# Antibody Fv variants against a DsbE family protein

Target, a DsbE family thiol:disulfide interchange protein from Acetobacteraceae: MLLNFFASWCVPCVIEHPQLMKMMRDGVAVLGVAYKDKPEDSLGFLRRHGNPFAKLGVDQPGRVAIDYGLYGVPETYLIDKGGIIRWRWAGPITEEILAQQINPLLKRFA

Starting Fv, with heavy (HC) and light (LC) chains each numbered sequentially: VH: EVQLLESGPGLVKPSQTLSLTCTVSGGSISTSGYIWSWIRQHPGKGLEWIGYISSEGITIYNPSLKSRVAMSVDTSKNQFSLTLSSVTAADTAVYYCARIHIFFNSFDIWGQGTLVTVSS VL: DIQMTQSPSSLSASVGDRVTIACRASQSINEQLNWYQQKPGKAPKLLIYAASKLQSGVPSRFSGSGSGTDFTLTISSVRPEDFATYFCQQIGSLNATFGQGTKVDIK

Predicted structure:
Amino acid sequence: MLLNFFASWCVPCVIEHPQLMKMMRDGVAVLGVAYKDKPEDSLGFLRRHGNPFAKLGVDQPGRVAIDYGLYGVPETYLIDKGGIIRWRWAGPITEEILAQQINPLLKRFA
Amino acid sequence: EVQLLESGPGLVKPSQTLSLTCTVSGGSISTSGYIWSWIRQHPGKGLEWIGYISSEGITIYNPSLKSRVAMSVDTSKNQFSLTLSSVTAADTAVYYCARIHIFFNSFDIWGQGTLVTVSS
Amino acid sequence: DIQMTQSPSSLSASVGDRVTIACRASQSINEQLNWYQQKPGKAPKLLIYAASKLQSGVPSRFSGSGSGTDFTLTISSVRPEDFATYFCQQIGSLNATFGQGTKVDIK
Repeated sequence: MLLNFFASWCVPCVIEHPQLMKMMRDGVAVLGVAYKDKPEDSLGFLRRHGNPFAKLGVDQPGRVAIDYGLYGVPETYLIDKGGIIRWRWAGPITEEILAQQINPLLKRFA
Repeated sequence: EVQLLESGPGLVKPSQTLSLTCTVSGGSISTSGYIWSWIRQHPGKGLEWIGYISSEGITIYNPSLKSRVAMSVDTSKNQFSLTLSSVTAADTAVYYCARIHIFFNSFDIWGQGTLVTVSS
Repeated sequence: DIQMTQSPSSLSASVGDRVTIACRASQSINEQLNWYQQKPGKAPKLLIYAASKLQSGVPSRFSGSGSGTDFTLTISSVRPEDFATYFCQQIGSLNATFGQGTKVDIK
């Protein structure tokens, strides 16, 4: 399972968005978490740029971000079926990161 | 130490296209954690953000300029560029290129700026 | 579009004075505010990011505070080299905007 933290005000989240959309087209399930963002603004962002997420959540209390030691948005986590973080990436997902890190890990843990 | 330098013509005639290039030295334009930007400063006015560009070529433009602006990046030359079409005297400004640190969301390095005058 | 309004537009201060510059956003931007210093003929220089965090190499007499819509840059004891124009800049949206500037003249 992939978790992606994003926000409508986040410039590098726009930069990574094409790679998130590619993952959705390739059948990869990504759960989106809107970080410190109004629901209407997060939905507007996804309407403008496309929605790559299988499900969308809000980190209202900030608990998930605190537990992961989030540096900022965007960040992406691979979590196995037991709830263990197997991989973490701070920053935008690039074409290289998707091909060389995410895709191999999805074969191993998904 | 990373440095940015703007280059291009200082004088452009009305209705023509303004073209500027920013050369990055002391580091790679592809370095993870940064994106690139153009900002301009009008005489007697404040600063106006023009747009952002990533090293992969993803752009975000100021809506007020979107119909006239294009930005590009050439990683092999360690450069990124700005074009602004159909210029008028209102486009006379000092043009800066700048680097954005994605986690601090701030323009942490600026070029020295280049004055572009739009005049007949 | 988030508008940034600075006050005052200009001020004069003597060396050693405490200087305070205000910046107001037209809507909440949380702590997503930067401050820049610009000397005549030079590019802006980043002073403060995330409303209150000091950029590396910036003297500790500079400080920032505020959240939401109201922000303040403070120079605790003005020095001659602080004669400059100061800009706030919001990052609470994709469309970055700057305040109109506050010119600080040394008496």

All structures and effects on binding described here come from computation, and none has been measured experimentally.

## 1. HC I35V

HC Ile35 in CDR-H1 rests against target Val11. Relative to the starting design, the first reference, shortening it to valine is expected to reduce affinity. The mutant has no reliable placement on the target, so its contacts are unknown, but the lost carbon may be needed for a close hydrophobic fit. The reference stands.

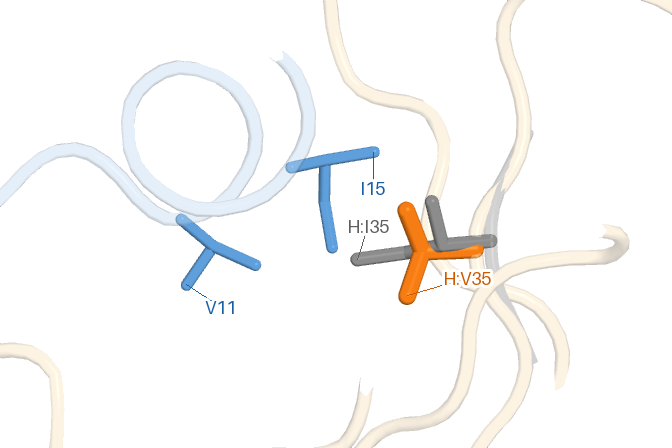
HC I35V near target Val11 and Ile15, with the old side chain in gray, the new one in orange and target residues in blue. Here and below, any dashes link polar atoms that lie close in one sampled model; the text follows the consensus of the predictions, so the two can differ.

## 2. HC E56L/LC N30Y

HC Glu56 in CDR-H2 lies against target Thr94, while LC Asn30 in CDR-L1 only grazes target Lys36. The pair is predicted to weaken binding and is dropped. LC Tyr30 contacts Lys36, LC Glu31 forms a salt bridge with that lysine, and HC Ile35 reaches target Ile15. HC Leu56, however, makes no lasting contact, a loss that may outweigh these gains.

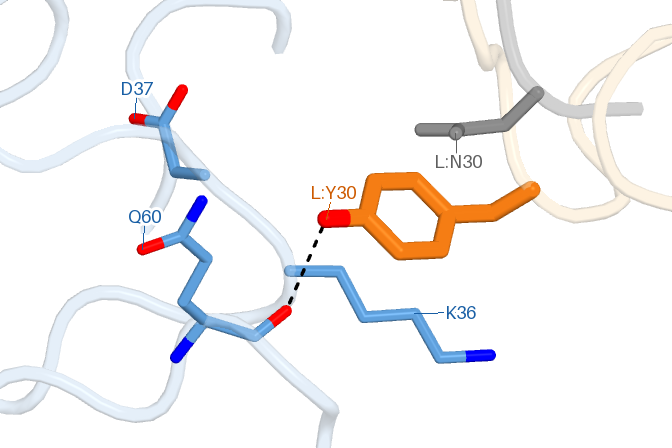
LC N30Y with target Lys36, Asp37 and Gln60.

## 3. HC Y52A/E56Y

Both changes fall in CDR-H2, where HC Tyr52 touches target Val11 and HC Glu56 touches target Thr94. A large drop in affinity is expected, and the reference is kept. The mutant cannot be positioned with confidence. Removing the ring at 52 could leave a cavity, and adding one at 56 could crowd the interface.

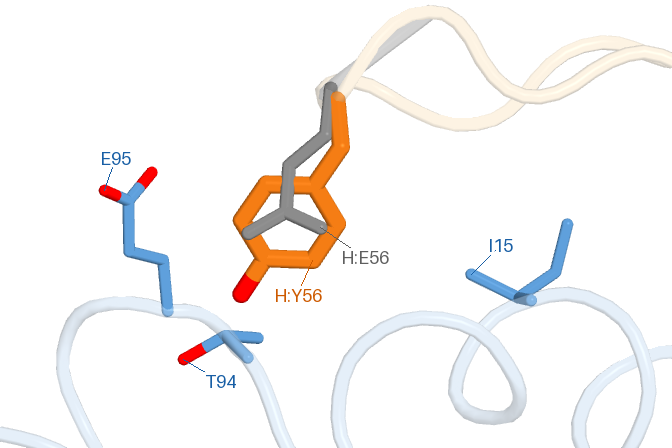
HC E56Y, overlaid on the earlier design's pose, with target Ile15, Thr94 and Glu95.

## 4. HC S32P/Y52W

HC Ser32 in CDR-H1 brushes target Trp89, and HC Tyr52 sits against target Val11. Predicted binding is essentially unchanged, so neither change is adopted. HC Trp52 spans target Val11, Val14 and Ile15, while HC Pro32 has no steady partner. The Fv also shifts, separating HC Glu56 from target Thr94, HC Ile60 from Val11 and HC Phe103 from target Ala90. The larger ring seems to gain contacts about as valuable as those lost.

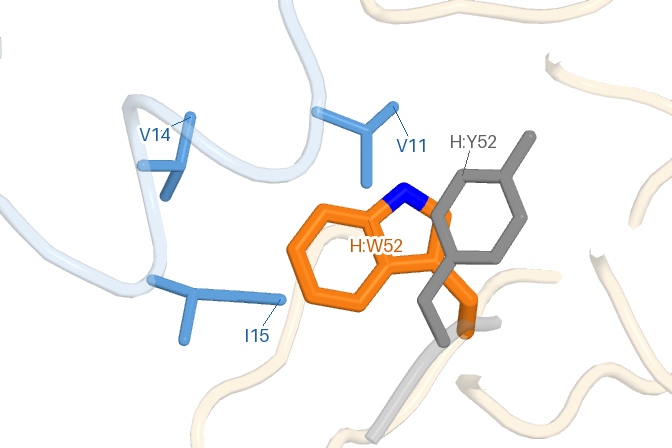
HC Y52W with target Val11, Val14 and Ile15.

## 5. LC Q32R

LC Gln32 in CDR-L1 leans on target Trp9. Arginine here is expected to enhance affinity, and this mutant becomes the reference. LC Arg32 keeps the Trp9 contact, although HC Glu56 loses its contact with target Thr94. A long, cationic side chain can pair well with an indole ring, which is a plausible reason, but no new contact accounts for the gain.

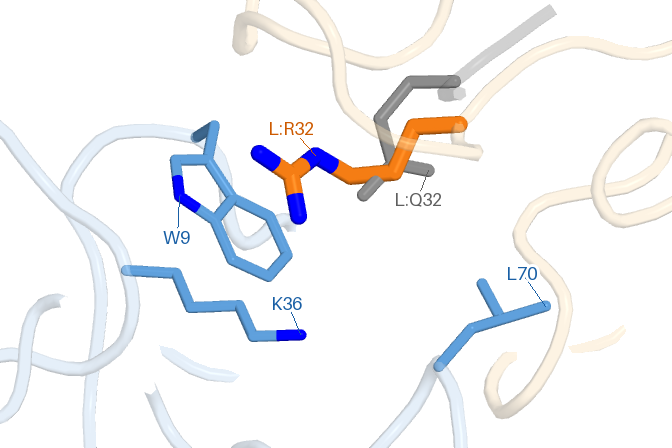
LC Q32R with target Trp9, Lys36 and Leu70.

## 6. HC I58F

In the new reference, HC Ile58 in CDR-H2 nestles against Val14, Ile15 and Pro18 on a target helix. Phenylalanine is predicted to weaken binding sharply and is rejected. No dependable binding arrangement emerges, perhaps because a rigid ring is too large for a spot that fits a compact aliphatic group.

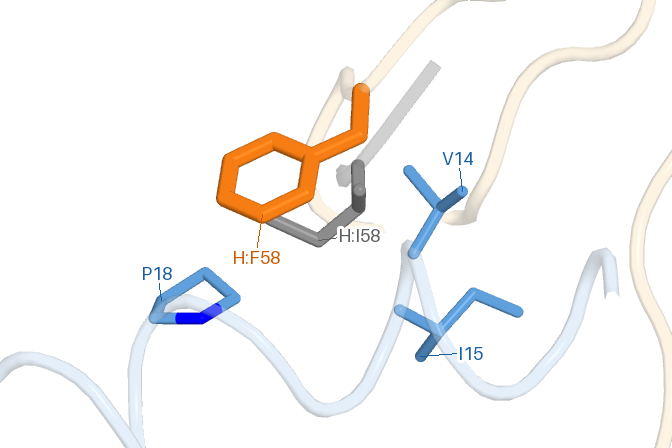
HC I58F with target Val14, Ile15 and Pro18.

## 7. HC F104R/LC I91M

HC Phe104 in CDR-H3 contacts target Tyr71, and LC Ile91 in CDR-L3 skims target Trp9. Together the changes are predicted to strengthen binding, and both enter the reference. HC Arg104 has no persistent target contact, and LC Met91 still only skims Trp9. Elsewhere, HC Glu56 regains target Thr94 and hydrogen bonds to the backbone of target Glu95. The benefit may therefore be indirect, and it cannot be assigned to either change alone.

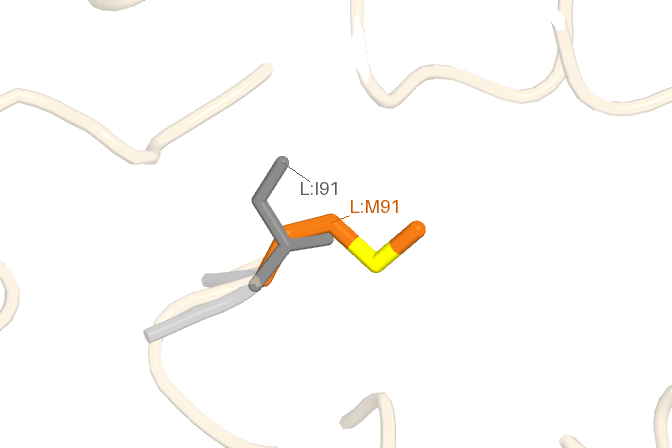
LC I91M, with no target residue near enough to be drawn.

## 8. LC S93D

LC Ser93 in CDR-L3 makes glancing contact with target Trp9. With aspartate, expected affinity stays about level, and the reference is retained. The new side chain touches Trp9 just as lightly, suggesting a peripheral position where a negative charge matters little.

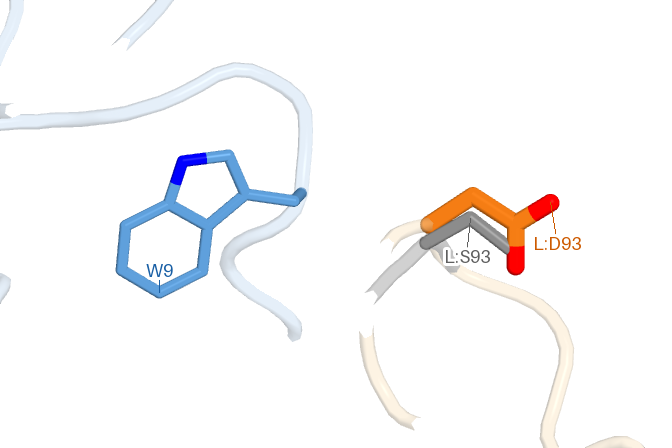
LC S93D with target Trp9.

## 9. HC I60V/I102L

HC Ile60 in CDR-H2 covers target Val11 and Val14, and HC Ile102 in CDR-H3 meets target Pro12. This mutant is expected to reduce affinity and is set aside. HC Val60 just reaches Val14, while HC Leu102 touches Pro12 and target Ile15. The Fv moves, bringing HC Phe103 onto target Pro92 but pulling HC Ser54 off Ile15 and HC Glu56 off target Thr94 and Glu95. The CDR-H3 gains apparently fail to repay the looser fit of CDR-H2.

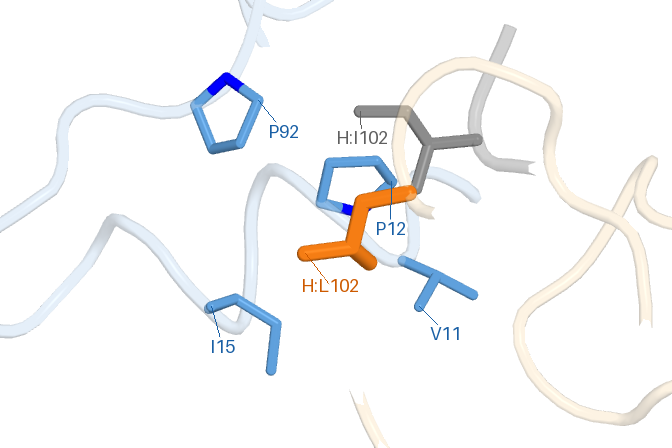
HC I102L with target Val11, Pro12, Ile15 and Pro92.

## 10. HC Y52F/F103I

HC Tyr52 contacts target Val11, and HC Phe103 in CDR-H3 lies over target Ala90. Binding is predicted to weaken, leaving the reference in place. HC Phe52 preserves the Val11 contact, but HC Ile103 no longer engages the target. Lost reach at 103 is the likelier cause, though the missing hydroxyl at 52 could contribute.

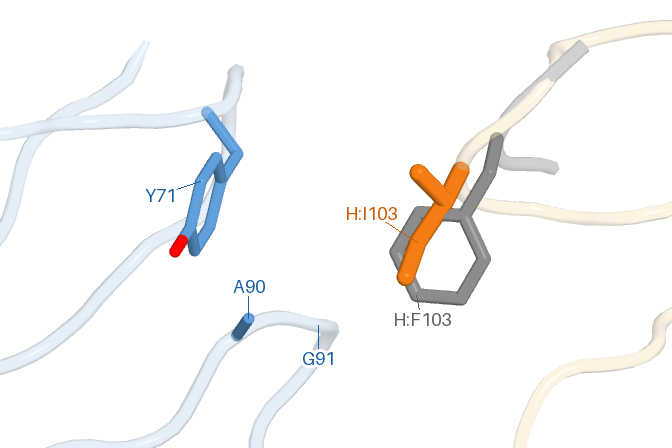
HC F103I with target Tyr71, Ala90 and Gly91.

## 11. LC G92L

LC Gly92 in CDR-L3 lies at the edge of target Trp9. Leucine is expected to reduce affinity greatly and is not kept. The mutant's position on the target is uncertain. There may be no room for a side chain here, or the loop may need a backbone shape that glycine adopts most easily.

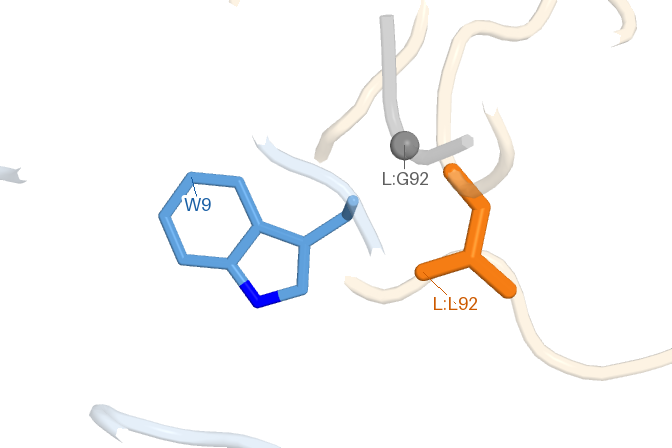
LC G92L with target Trp9.

## 12. HC S54F

HC Ser54 in CDR-H2 sits against target Ile15. Much weaker binding is predicted with phenylalanine, so serine stays. The ring still contacts Ile15, but HC Glu56 loses its backbone hydrogen bond to target Glu95. Even though this also separates two negative charges, the added bulk probably costs more by pushing the loop out of position.

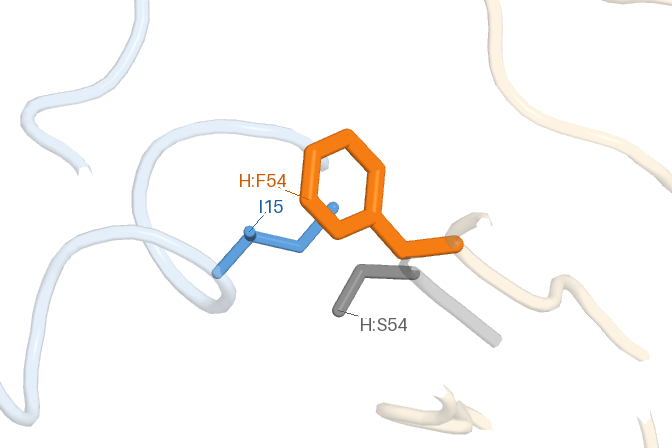
HC S54F with target Ile15.

## 13. HC I58L

In the current reference, HC Ile58 contacts target Ile15. Its isomer leucine is expected to reduce affinity and is discarded. HC Leu58 still touches Ile15, but HC Glu56 again draws away from target Glu95 and loses the hydrogen bond. Moving the branch farther from the backbone may disturb how CDR-H2 sits on the helix.

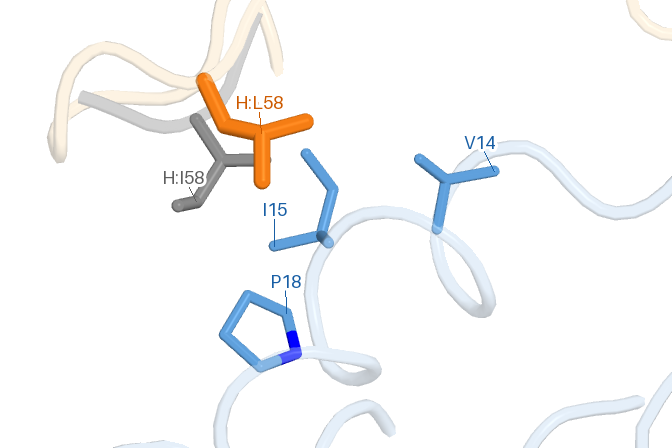
HC I58L with target Val14, Ile15 and Pro18.

## 14. LC R32A/L94P

LC Arg32 contacts target Trp9, while LC Leu94 in CDR-L3 fits among target Trp9, Cys10, Val11 and Val14. The two changes are predicted to weaken binding, and the reference holds. LC Ala32 falls short of the target, and LC Pro94 retains only Trp9. Both shorter side chains cover less hydrophobic surface, so either could be responsible.

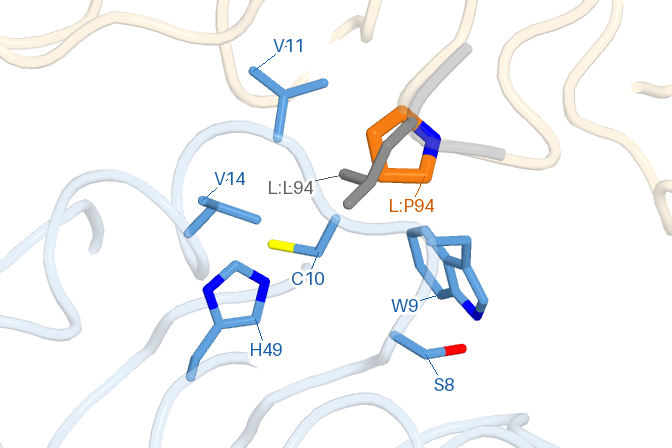
LC L94P with target Ser8, Trp9, Cys10, Val11, Val14 and His49.

## 15. HC Y52L/S54T

HC Tyr52 and Ser54 touch target Val11 and Ile15, respectively. Affinity is expected to fall steeply, and the pair is not carried forward. The mutant settles into no trustworthy arrangement. Loss of the flat ring at 52, crowding by an extra methyl at 54, or both would fit the earlier results at these positions.

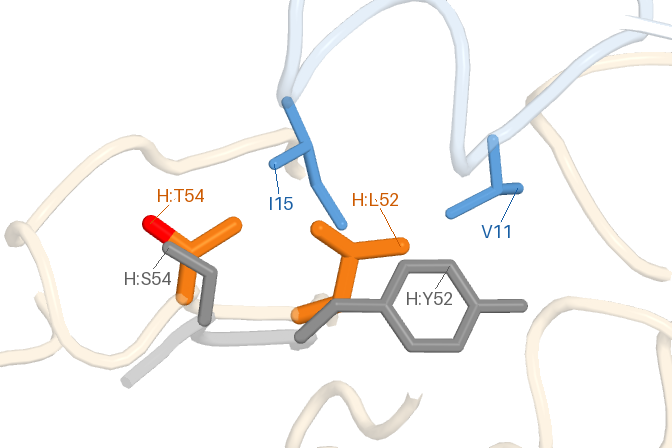
HC Y52L/S54T with target Val11 and Ile15.

## 16. LC R32Q/M91T

LC Arg32 rests on target Trp9, which LC Met91 touches only faintly. Restoring glutamine at 32 and placing threonine at 91 leaves predicted binding about the same, and the reference remains. Both new residues keep their predecessors' contacts. The earlier advantage of arginine may thus depend on its surroundings, or threonine may offset its loss.

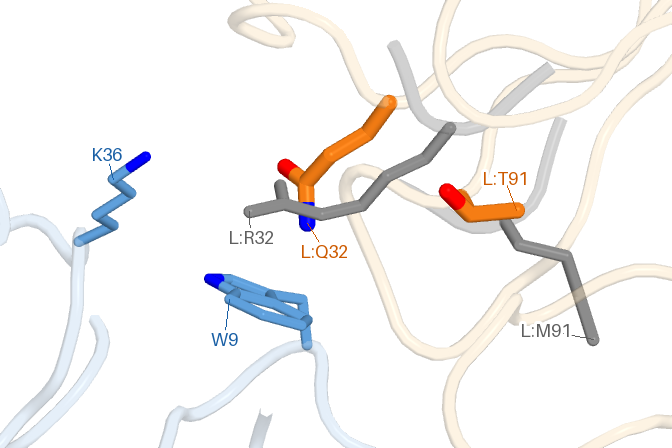
LC R32Q/M91T with target Trp9 and Lys36.

## 17. HC I58V/LC N30D

HC Ile58 lies against target Ile15, whereas LC Asn30 has no regular contact with the target. The combination is expected to enhance affinity and becomes the reference. HC Val58 keeps the Ile15 contact, and LC Asp30 remains unengaged, so the contacts do not explain the gain. Valine retains isoleucine's branching near the backbone with less bulk, and aspartate might attract target Lys36 from a distance, but neither change is tested alone.

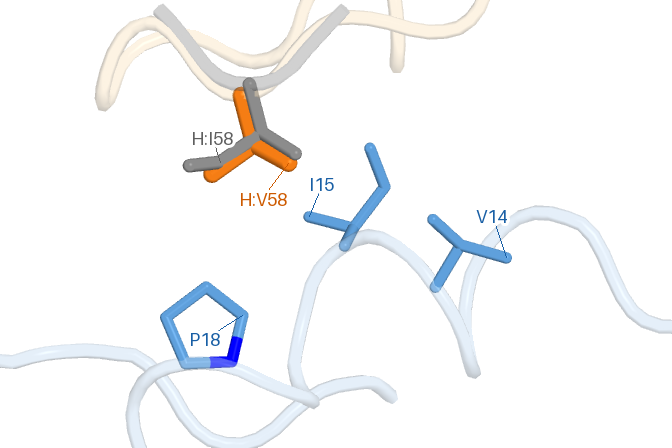
HC I58V with target Val14, Ile15 and Pro18.

## 18. HC F103L/N105L

In CDR-H3, HC Phe103 lies across target Ala90 and Gly91, and HC Asn105 has no consistent target partner. Leucine at both positions is predicted to weaken binding, so the reference is unchanged. HC Leu105 reaches target Pro12, but HC Leu103 loses hold of the target, as isoleucine did. A broad ring probably suits these two small residues better than a branched chain does.

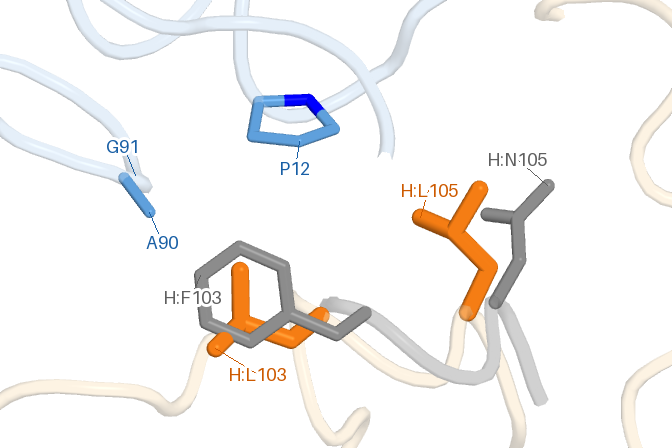
HC F103L/N105L with target Pro12, Ala90 and Gly91.

## The final design and what the target favors

The best design is mutant 17, which carries HC I58V/F104R and LC N30D/Q32R/I91M. It is predicted to bind far more strongly than the starting Fv, with moderate confidence in the modelled interface.

Final sequence: VH: EVQLLESGPGLVKPSQTLSLTCTVSGGSISTSGYIWSWIRQHPGKGLEWIGYISSEGVTIYNPSLKSRVAMSVDTSKNQFSLTLSSVTAADTAVYYCARIHIFRNSFDIWGQGTLVTVSS VL: DIQMTQSPSSLSASVGDRVTIACRASQSIDERLNWYQQKPGKAPKLLIYAASKLQSGVPSRFSGSGSGTDFTLTISSVRPEDFATYFCQQMGSLNATFGQGTKVDIK

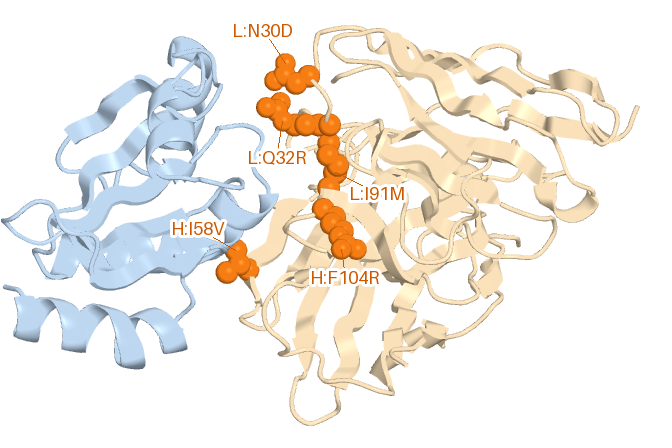
The final complex, with the target in pale blue, the Fv in pale orange and side chains that differ from the start as orange spheres.

The predictions favor close hydrophobic cover of the target from Trp9 to Ile15. LC Leu94 spans Trp9, Cys10, Val11 and Val14, and a long polar side chain at LC 32, arginine or in some settings glutamine, also meets Trp9. The helix bearing Val11, Pro12, Val14 and Ile15 is best served by isoleucines at HC 35, 60 and 102, an aromatic ring at HC 52, a small serine at HC 54, and valine or isoleucine at HC 58. Beside this patch, the predictions favor phenylalanine at HC 103 over target Ala90 and Gly91, and HC Glu56 against target Thr94 with a hydrogen bond to the Glu95 backbone, despite the neighboring like charges.

The changes to avoid are added bulk at HC 54, HC 58 and LC 92, leucine at HC 58, and shortening at HC 35. Paired changes also argue, less directly, against losing the rings at HC 52 and 103 or trimming HC 60 and LC 94. LC 91 and 93 appear more tolerant. New contacts alone do not ensure better predicted binding, especially when they come at the expense of the fit of CDR-H2.